Scientist: The target is the RelE/StbE replicon stabilization toxin: MEITPLSDFQIAETQTFQKAKTKLDDKLYKKITNIAYPQLRINPFFGHNIKKLKGEFEGVYRYRFGNYRLFYTIEKEKIIVAILDIKHRQKAYD

The starting antibody Fv is: VH: QVQLVQSGAEVKKPGASVKVSCKASGYTFTDHDMNWVRQAPRQGLEWMGMIDPDMGATRYAQKFKDRVTMTRDTSTSTVYMELSSLRSEDTAVYYCARADNEDGLLKLEYWGQGTLVTVSS VL: DIVMTQTPLSLSVTPGQPASISCRSSESLLDFDGDIFLYWYLHKPGQPPQLLIYLASNRASGVPDRFSGSGSGTDFTLKISRVEAEDVGVYYCMQGYQVSLTFGGGTKVEIK

Here is the predicted structure of the unmutated complex.
């Protein structure tokens, strides 16, 4: 079944991410919204930056973005990408 | 041992459809994307598309977008590729190939044995 | 789509001699993390394709060390230090930077 919808996915920032982003540099958040989010709106499933996590993190995806890792889930039926967290690459998988 | 076992060869007439199956074993089926790649006689390898077997999401090459459908059955660990409105130039060996999504690597490390589809007028 | 261009179209090689295959991409395959999303495959007659090299320079499991890959963001080379009879087949580069994956046109390697 083709999952290319007539409209783009919506980005929904979770409460956890909202709290985390208050600690981010404004320039980093602008890069997330200007680079990562446009790509995720079009195709959150596939890309060289995108890893589907396994095991305990079933349903979680990771978008790599320079020194950072952006974690999200996909609510396919609602056409929503839920942004969970962002971590520096050295701490992302701890 | 990762294995991808495809359905047998098919002979079709122009305008028909073909549905090739690829049964996976030796790994967690839903953890890895599946790709379809074909090779027509005296031609190179041609990527047709991919499917995320967990979510059912697909991405198709533009050339095949209007004629290809990829599906899966998680209960049997099987992916399917259906190509419709067949033409003689669709005569090819069709391969399923498992993508490795670890760290975003889209490498095709494990391949099925191939399925010859012959379209003859 | 990213266009992948291979040269030469064919090679005829005396056993034990080196071979070199070139691949060029229409766009850079280098990401911010320094990885280069370029892959090499060997397609022998009667067998499915076999992954040789991933991320431009890493040998896949079971691939002999006579195979090596190198390259920059758009210009890539596969080298076989000493060609053996089992190396006969068609070699393809592939990019994995964008999803639509694309292959080069192939390089046929034959033994003289």
């Amino acid at each position: 079944m083709e999952i290319t919808p007539l409209s783009d996915f919506q980005i929904a920032e979770t409460q956890t991410f909202q709290k985390a982003k208050t600690k981010l540099d404004d320039k980093l958040y602008k890069k997330i919204t200007n680079i990562a989010y446009p790509q995720l709106r079009i195709n959150p499933f596939f890309g060289h930056n995108i890893k589907k996590l396994k095991g305990e993190f079933e349903g979680v995806y990771r978008y790599r973005f320079g020194n950072y890792r952006l974690f999200y889930t996909i609510e396919k039926e609602k056409i929503i990408v839920a942004i969970l967290d962002i971590k520096h690459r050295q701490k992302a998988y701890d | 041992q990762v294995q991808l076992v495809q359905s047998g060869a098919e002979v079709k007439k122009p305008g028909a459809s073909v549905k090739v199956s690829c049964k996976a074993s030796g790994y967690t089926f839903t953890d890895h994307d599946m790709n379809w790649v074909r090779q027509a006689p005296r031609q190179g390898l041609e990527w047709m598309g991919m499917i995320d077997p967990d979510m059912g999401a697909t991405r198709y090459a533009q050339k095949f977008k209007d004629r290809v459908t990829m599906t899966r059955d998680t209960s049997t660990s099987t992916v399917y590729m259906e190509l419709s409105s067949l033409r003689s130039e669709d005569t090819a060996v069709y391969y399923c190939a498992r993508a490795d999504n670890e760290d975003g690597l889209l490498k095709l490390e494990y391949w099925g044995q191939g399925t010859l589809v012959t379209v003859s007028s | 789509d990213i266009v992948m261009t291979q040269t030469p179209l064919s090679l005829s090689v005396t056993p034990g001699q080196p071979a070199s295959i070139s691949c060029r991409s229409s766009e850079s395959l280098l990401d911010f993390d320094g990885d280069i999303f370029l892959y090499w495959y060997l397609h022998k007659p009667g067998q499915p394709p076999q992954l040789l090299i991933y991320l431009a320079s890493n040998r896949a499991s079971g691939v002999p060390d006579r195979f090596s890959g190198s390259g920059s963001g758009t210009d890539f080379t596969l080298k076989i230090s000493r060609v053996e009879a089992e190396d006969v087949g068609v070699y393809y580069c592939m990019q994995g930077y964008q999803v639509s994956l694309t292959f080069g046109g192939g390089t046929k390697v034959e033994i003289k």

Where do they meet?

Colleague: I number each chain sequentially and label antibody residues heavy or light; unlabelled residues are the target's. Heavy CDR-H2 covers F45 and F46, while heavy D52 and heavy D54 form salt bridges with K52. Light CDR-L1 rests on H48 and brings aspartates to R64. Every structure and binding effect here comes from computation, not experiment.

Scientist: Any binding penalty from heavy M50->I + heavy T58->Y?

Colleague: None; it's a predicted bonus. In CDR-H2, isoleucine packs against F46 as methionine does. Tyrosine turns threonine's glancing contact into packing against M1 and E2, with a backbone hydrogen bond to M1. Either replacement could be responsible. Both enter the parent sequence, the best design so far, on which each mutant is built and judged.

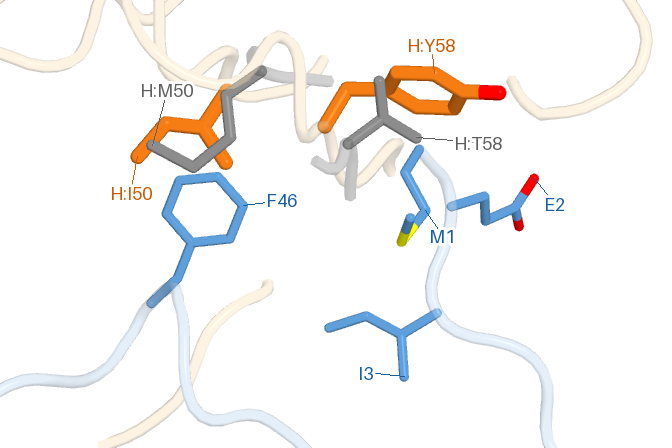
Heavy T58->Y and heavy M50->I near M1, E2 and F46, with old side chains gray, new ones orange and target residues blue. Here and below, any dashes link polar atoms that lie close in one sampled model; only those that persist from model to model count as bonds in the text.

Scientist: Would heavy R59->T + light F32->Y help or hurt?

Colleague: Help, the predictions say. Heavy T59 keeps arginine's contact with F46 and adds a hydrogen bond to N43. In CDR-L1, light Y32 reaches F65 as well as I35. The pose also shifts, so credit is hard to assign. Both are kept.

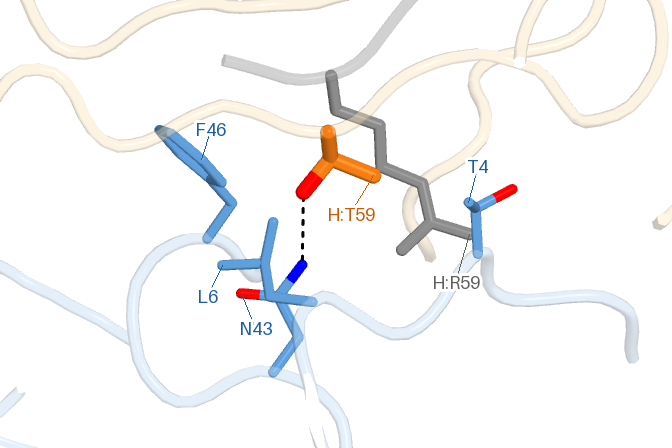
Heavy R59->T near N43 and F46.

Scientist: Does heavy A57->K + heavy L106->I strengthen binding?

Colleague: No, predicted binding gets far weaker. Heavy A57 lies against F45, while heavy L106 in CDR-H3 only grazes H48. The mutant cannot be placed reliably, so I can only infer that a charge suits that aromatic surface poorly.

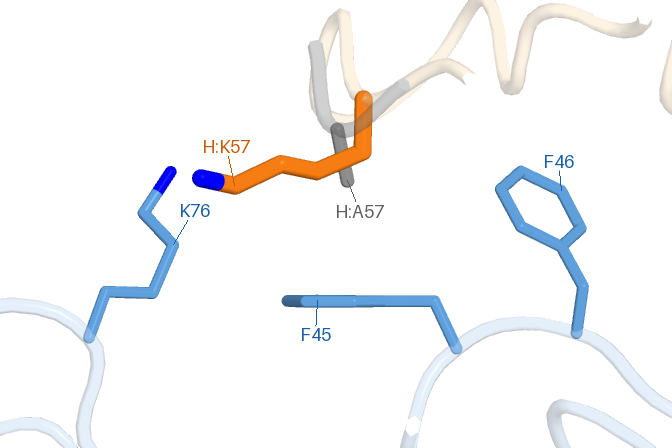
Heavy A57->K near F45, F46 and K76.

Scientist: What is the expected outcome of light D33->I + light Q98->W?

Colleague: Probably much diminished binding. In the parent sequence, light D33 pairs with R64, and light Q98 in CDR-L3 touches M1. No dependable pose emerges, but isoleucine cannot form that salt bridge, a plausible cost.

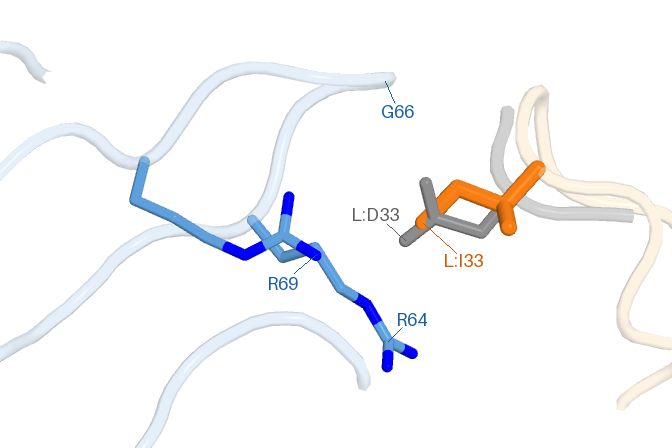
Light D33->I, overlaid on the earlier pose, near R64, G66 and R69.

Scientist: With heavy D54->E + light E27->T, would the antibody hold on more firmly?

Colleague: No, about as firmly, as modelled. Heavy E54 preserves both the attraction to K52 and the like-charge approach to E58. Light position 27 has no lasting contact either way. The parent sequence stays.

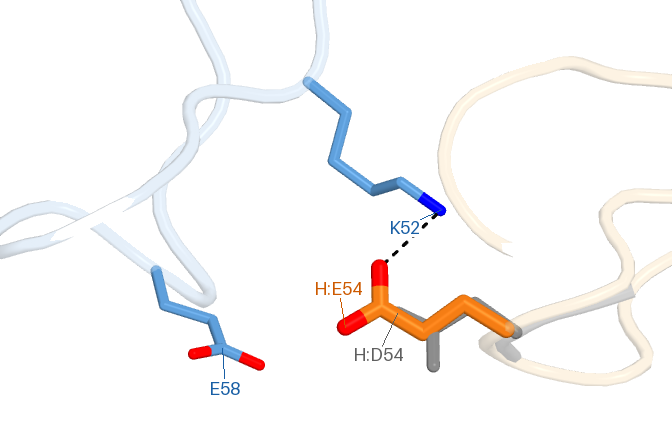
Heavy D54->E near K52 and E58.

Scientist: Would heavy Y58->H + light Q98->I be a step backward?

Colleague: Yes, computed binding worsens. Heavy Y58 only skims F46 in the current pose, and histidine picks up E2, but light I98 gives up glutamine's contact with M1. These contacts don't settle the cause.

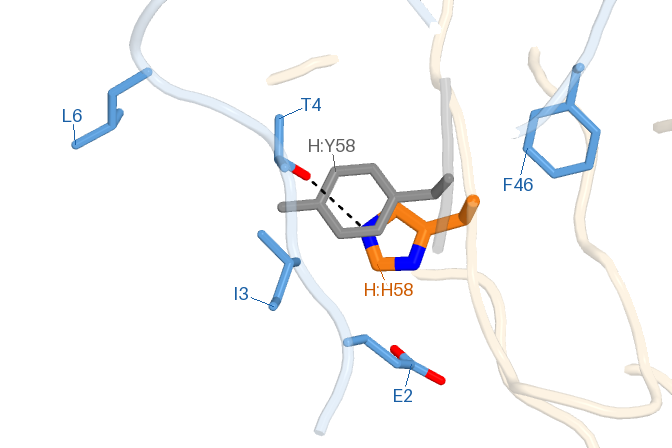
Heavy Y58->H near E2, I3 and F46.

Scientist: Any penalty from heavy I50->M + heavy Y58->T?

Colleague: Yes, a predicted penalty. Restoring the starting residues leaves their F46 contacts much the same, though light Y32 loses F65. The local contacts explain little, but the isoleucine and tyrosine pair is again preferred.

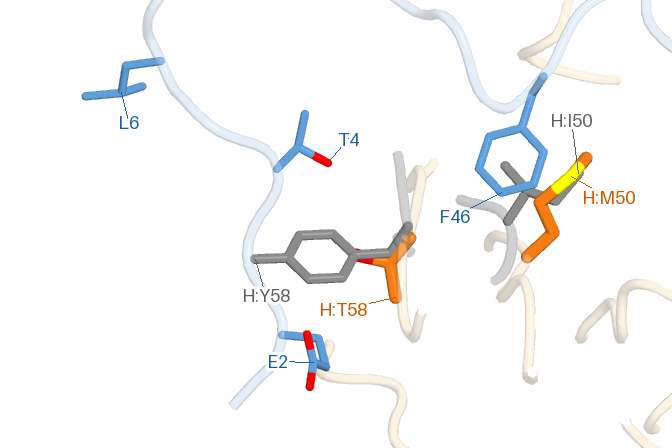
Heavy Y58->T and heavy I50->M near E2 and F46.

Scientist: Would heavy A57->V + light F37->L help or hurt?

Colleague: Help, by prediction. Where alanine meets only F45, valine nestles among I3, F45 and F46. The pose shifts, and heavy Y58 gains a backbone hydrogen bond with I3. Light L37 stays against H48, as phenylalanine does. Better filling of a hydrophobic patch is a likely reason, though valine isn't tested alone. Both carry forward.

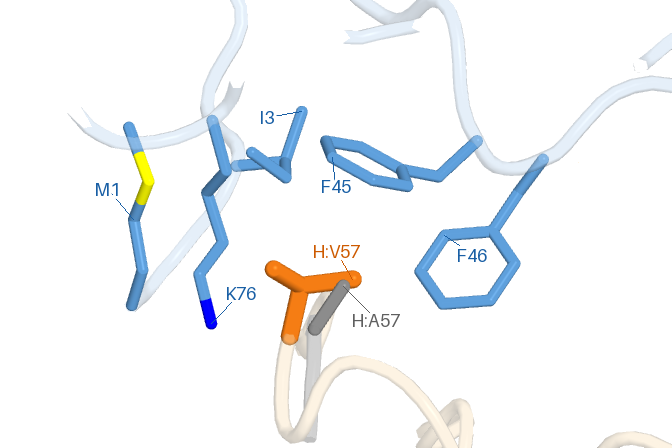
Heavy A57->V near I3, F45 and F46.

Scientist: Does heavy D52->N + heavy V57->F strengthen binding?

Colleague: No, modelled binding weakens. Neutral asparagine keeps F46 but loses the K52 salt bridge. Phenylalanine retains I3 and F45 but not F46, and heavy Y58 loses its bond to I3. Lost charge or excess bulk could explain it.

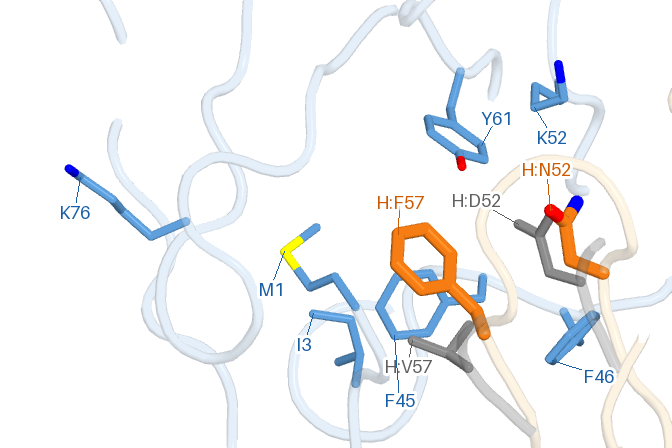
Heavy V57->F and heavy D52->N near I3, F45, F46 and K52.

Scientist: What should we expect from heavy D54->F + heavy V57->L?

Colleague: Much weaker binding is expected. Phenylalanine trades the K52 salt bridge for contact with E58. Leucine touches F45 and K76 but leaves I3 and F46, and the bond from heavy Y58 to I3 goes again. Shape may matter here as well as hydrophobicity.

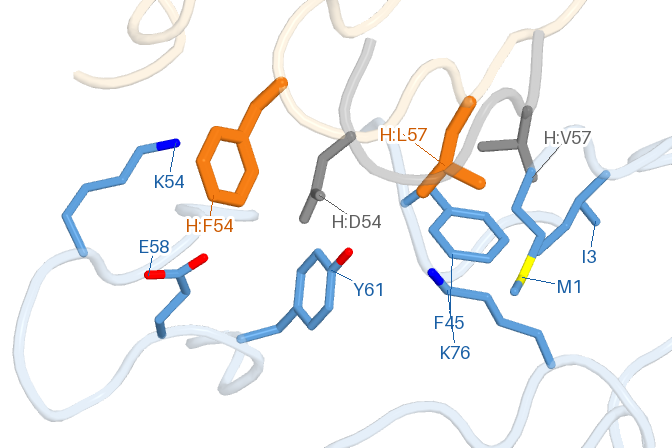
Heavy V57->L and heavy D54->F near F45, E58 and K76.

Scientist: Would heavy D33->E + heavy Y58->H give a firmer hold?

Colleague: No, the predicted hold is about the same. In CDR-H1, glutamate lies against F46 just as aspartate does. Histidine keeps E2 but loses the backbone bonds to M1 and I3; why that costs nothing overall is unclear. Neither replacement is kept.

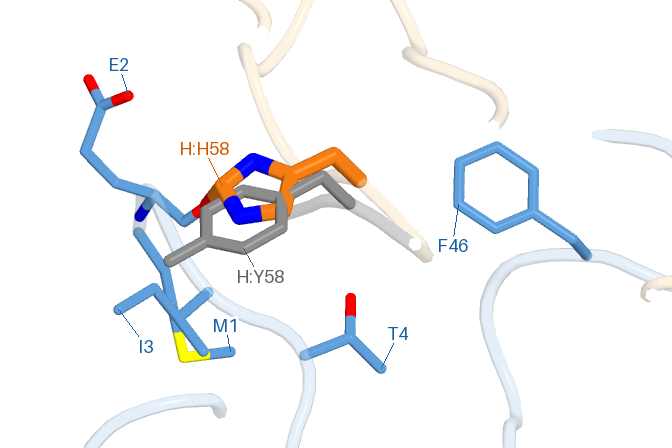
Heavy Y58->H near M1, E2 and I3.

Scientist: Would heavy D31->Y + heavy L105->W be a step backward?

Colleague: No, a predicted step forward. In CDR-H1, aspartate touches only K54, whereas tyrosine also packs against E58 and hydrogen-bonds to it and to the G55 backbone. In CDR-H3, tryptophan merely brushes H48, giving up leucine's packing with G47, H48 and I50. Heavy D54 also loses its salt bridge, so tyrosine's reach seems the likelier benefit. Both replacements join the parent sequence.

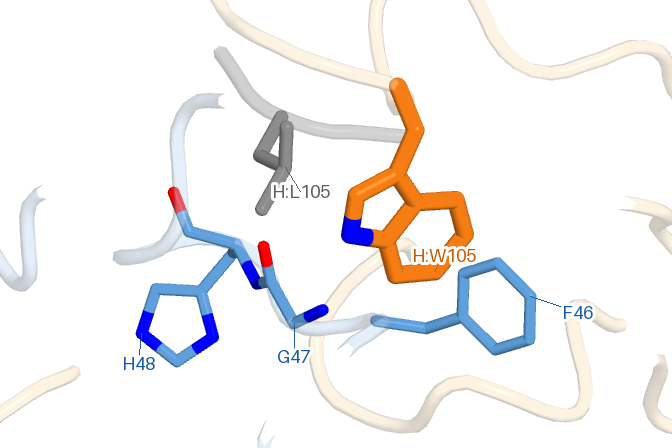
Heavy L105->W near F46, G47 and H48, with the old binder overlaid on the new pose.

Scientist: Any penalty from heavy M55->S + heavy Y58->T?

Colleague: Yes, a computed penalty. Heavy M55 in CDR-H2 lies along F45 and K76, with a backbone hydrogen bond to K76; serine loses all that. Threonine also drops tyrosine's packing and backbone bonds at the target's N-terminus. Both losses may contribute.

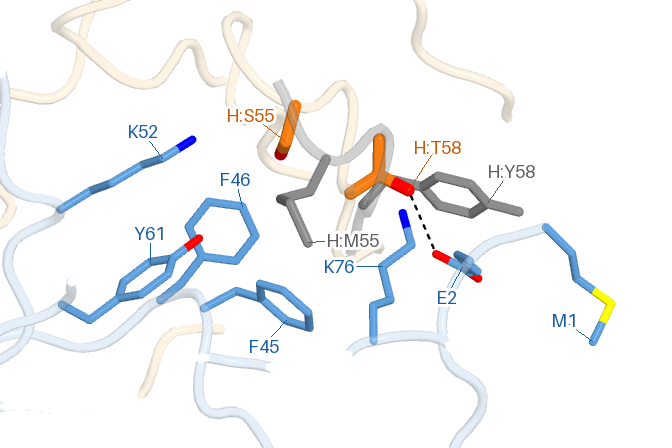
Heavy Y58->T and heavy M55->S near M1, E2, F45 and K76.

Scientist: Would heavy Y31->S + heavy M55->S help or hurt?

Colleague: Hurt, in the predictions. Heavy S31 loses G55 and E58 and scarcely reaches K54, while heavy S55 leaves F45 and only grazes K76. Serine appears too short for either place.

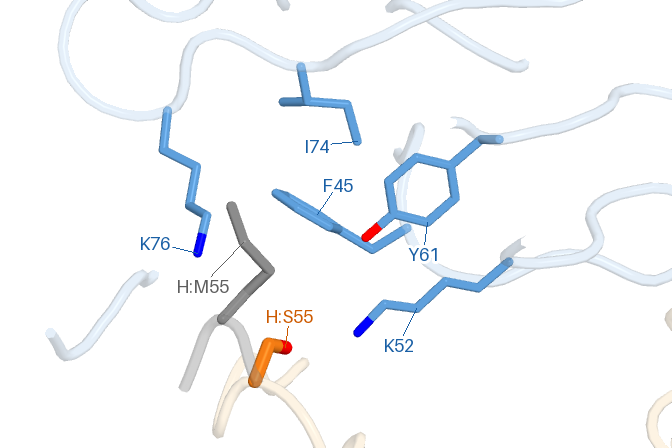
Heavy M55->S near F45, K52 and K76.

Scientist: Does heavy Y31->S + heavy W105->V strengthen binding?

Colleague: No, it is predicted to weaken. Serine keeps K54 but loses the hydrogen bonds to G55 and E58. Valine, like tryptophan, hardly meets H48, which again points toward heavy Y31 without isolating it.

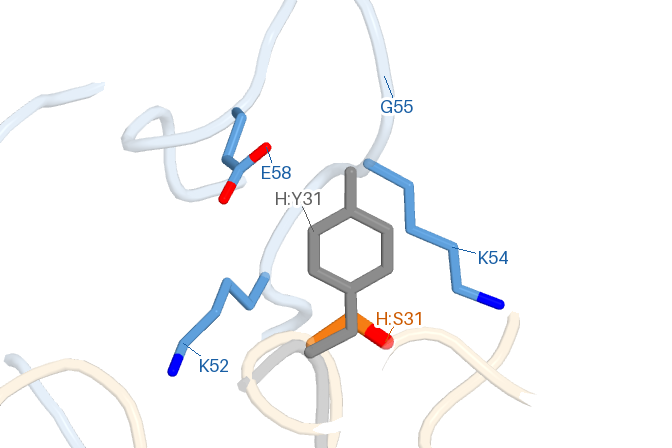
Heavy Y31->S near K54, G55 and E58.

Scientist: What is the expected outcome of heavy V57->K + heavy Y58->T?

Colleague: Probably greatly diminished binding. Valine in the parent sequence touches M1, I3, F45, F46 and K76; lysine keeps only F45. The bonds from heavy positions 58 and 59 to the target's N-terminal backbone vanish too, suggesting that this stretch works as a unit.

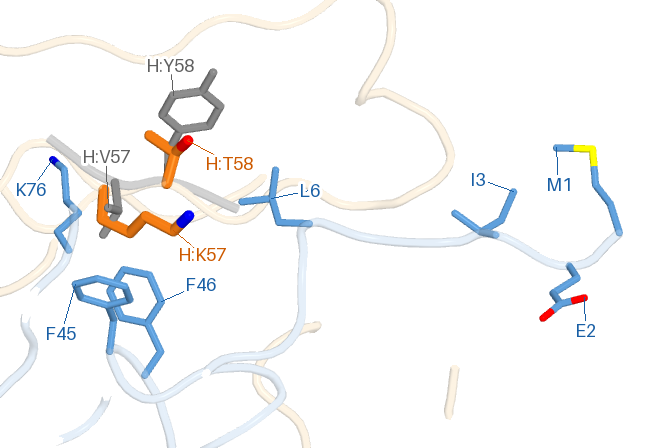
Heavy V57->K and heavy Y58->T near M1, I3, F45 and F46.

Scientist: With heavy M55->S + heavy V57->K, would the hold be firmer?

Colleague: No, far less firm, as computed. Serine surrenders methionine's packing against F45 and K76. Lysine loses M1, I3 and F46 and puts its positive charge beside K76, probably adding repulsion.

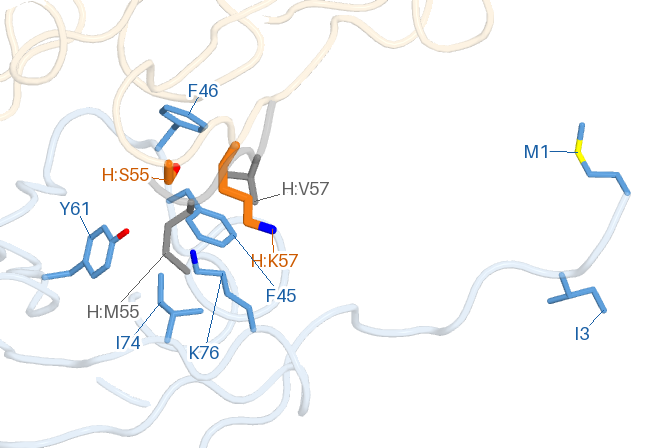
Heavy V57->K and heavy M55->S near F45, F46 and K76.

Scientist: Would heavy I50->M + heavy V57->K be a step backward?

Colleague: Yes, predicted binding worsens sharply. Isoleucine and valine both contact F46 in the parent sequence, but the mutant has no trustworthy pose to compare. Every mutant with heavy K57 fares far worse, whatever accompanies it, so lysine is the main suspect.

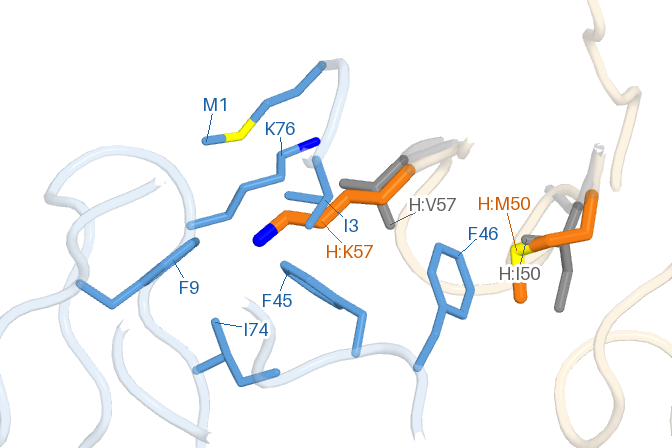
Heavy V57->K and heavy I50->M, overlaid on the earlier pose, near F45, F46 and K76.

Scientist: Which design comes out best overall?

Colleague: The current parent sequence: VH: QVQLVQSGAEVKKPGASVKVSCKASGYTFTYHDMNWVRQAPRQGLEWMGIIDPDMGVYTYAQKFKDRVTMTRDTSTSTVYMELSSLRSEDTAVYYCARADNEDGWLKLEYWGQGTLVTVSS VL: DIVMTQTPLSLSVTPGQPASISCRSSESLLDYDGDILLYWYLHKPGQPPQLLIYLASNRASGVPDRFSGSGSGTDFTLKISRVEAEDVGVYYCMQGYQVSLTFGGGTKVEIK

It carries heavy D31->Y + heavy M50->I + heavy A57->V + heavy T58->Y + heavy R59->T + heavy L105->W + light F32->Y + light F37->L. It is predicted to bind far better than the start, with moderate confidence in the modelled interface.

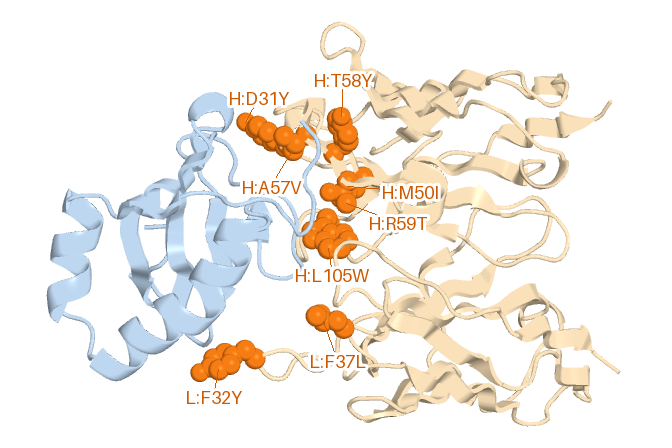
The final complex, with the target pale blue, the binder pale orange and side chains that differ from the start as orange spheres.

Scientist: So what does this target want from a binder?

Colleague: Since replacements come in pairs, single-position preferences are inferences. The predictions favor hydrophobic cover over I3, F45 and F46: compact valine at heavy 57, long methionine at heavy 55 and isoleucine at heavy 50. Beside them, heavy Y58 and heavy T59 hydrogen-bond to the target's N-terminal backbone.

Around that core, they favor tyrosines that both pack and hydrogen-bond, at heavy 31 toward G55 and E58 and at light 32 toward K31, I35 and F65. They also favor acids facing basic residues, notably heavy D52 at K52 and light D33 at R64.

They argue against removing those acids, shrinking heavy 31 or 55 to serine, and enlarging heavy 57 to leucine or phenylalanine. Most consistently, they argue against lysine at heavy 57, on a hydrophobic patch next to K76.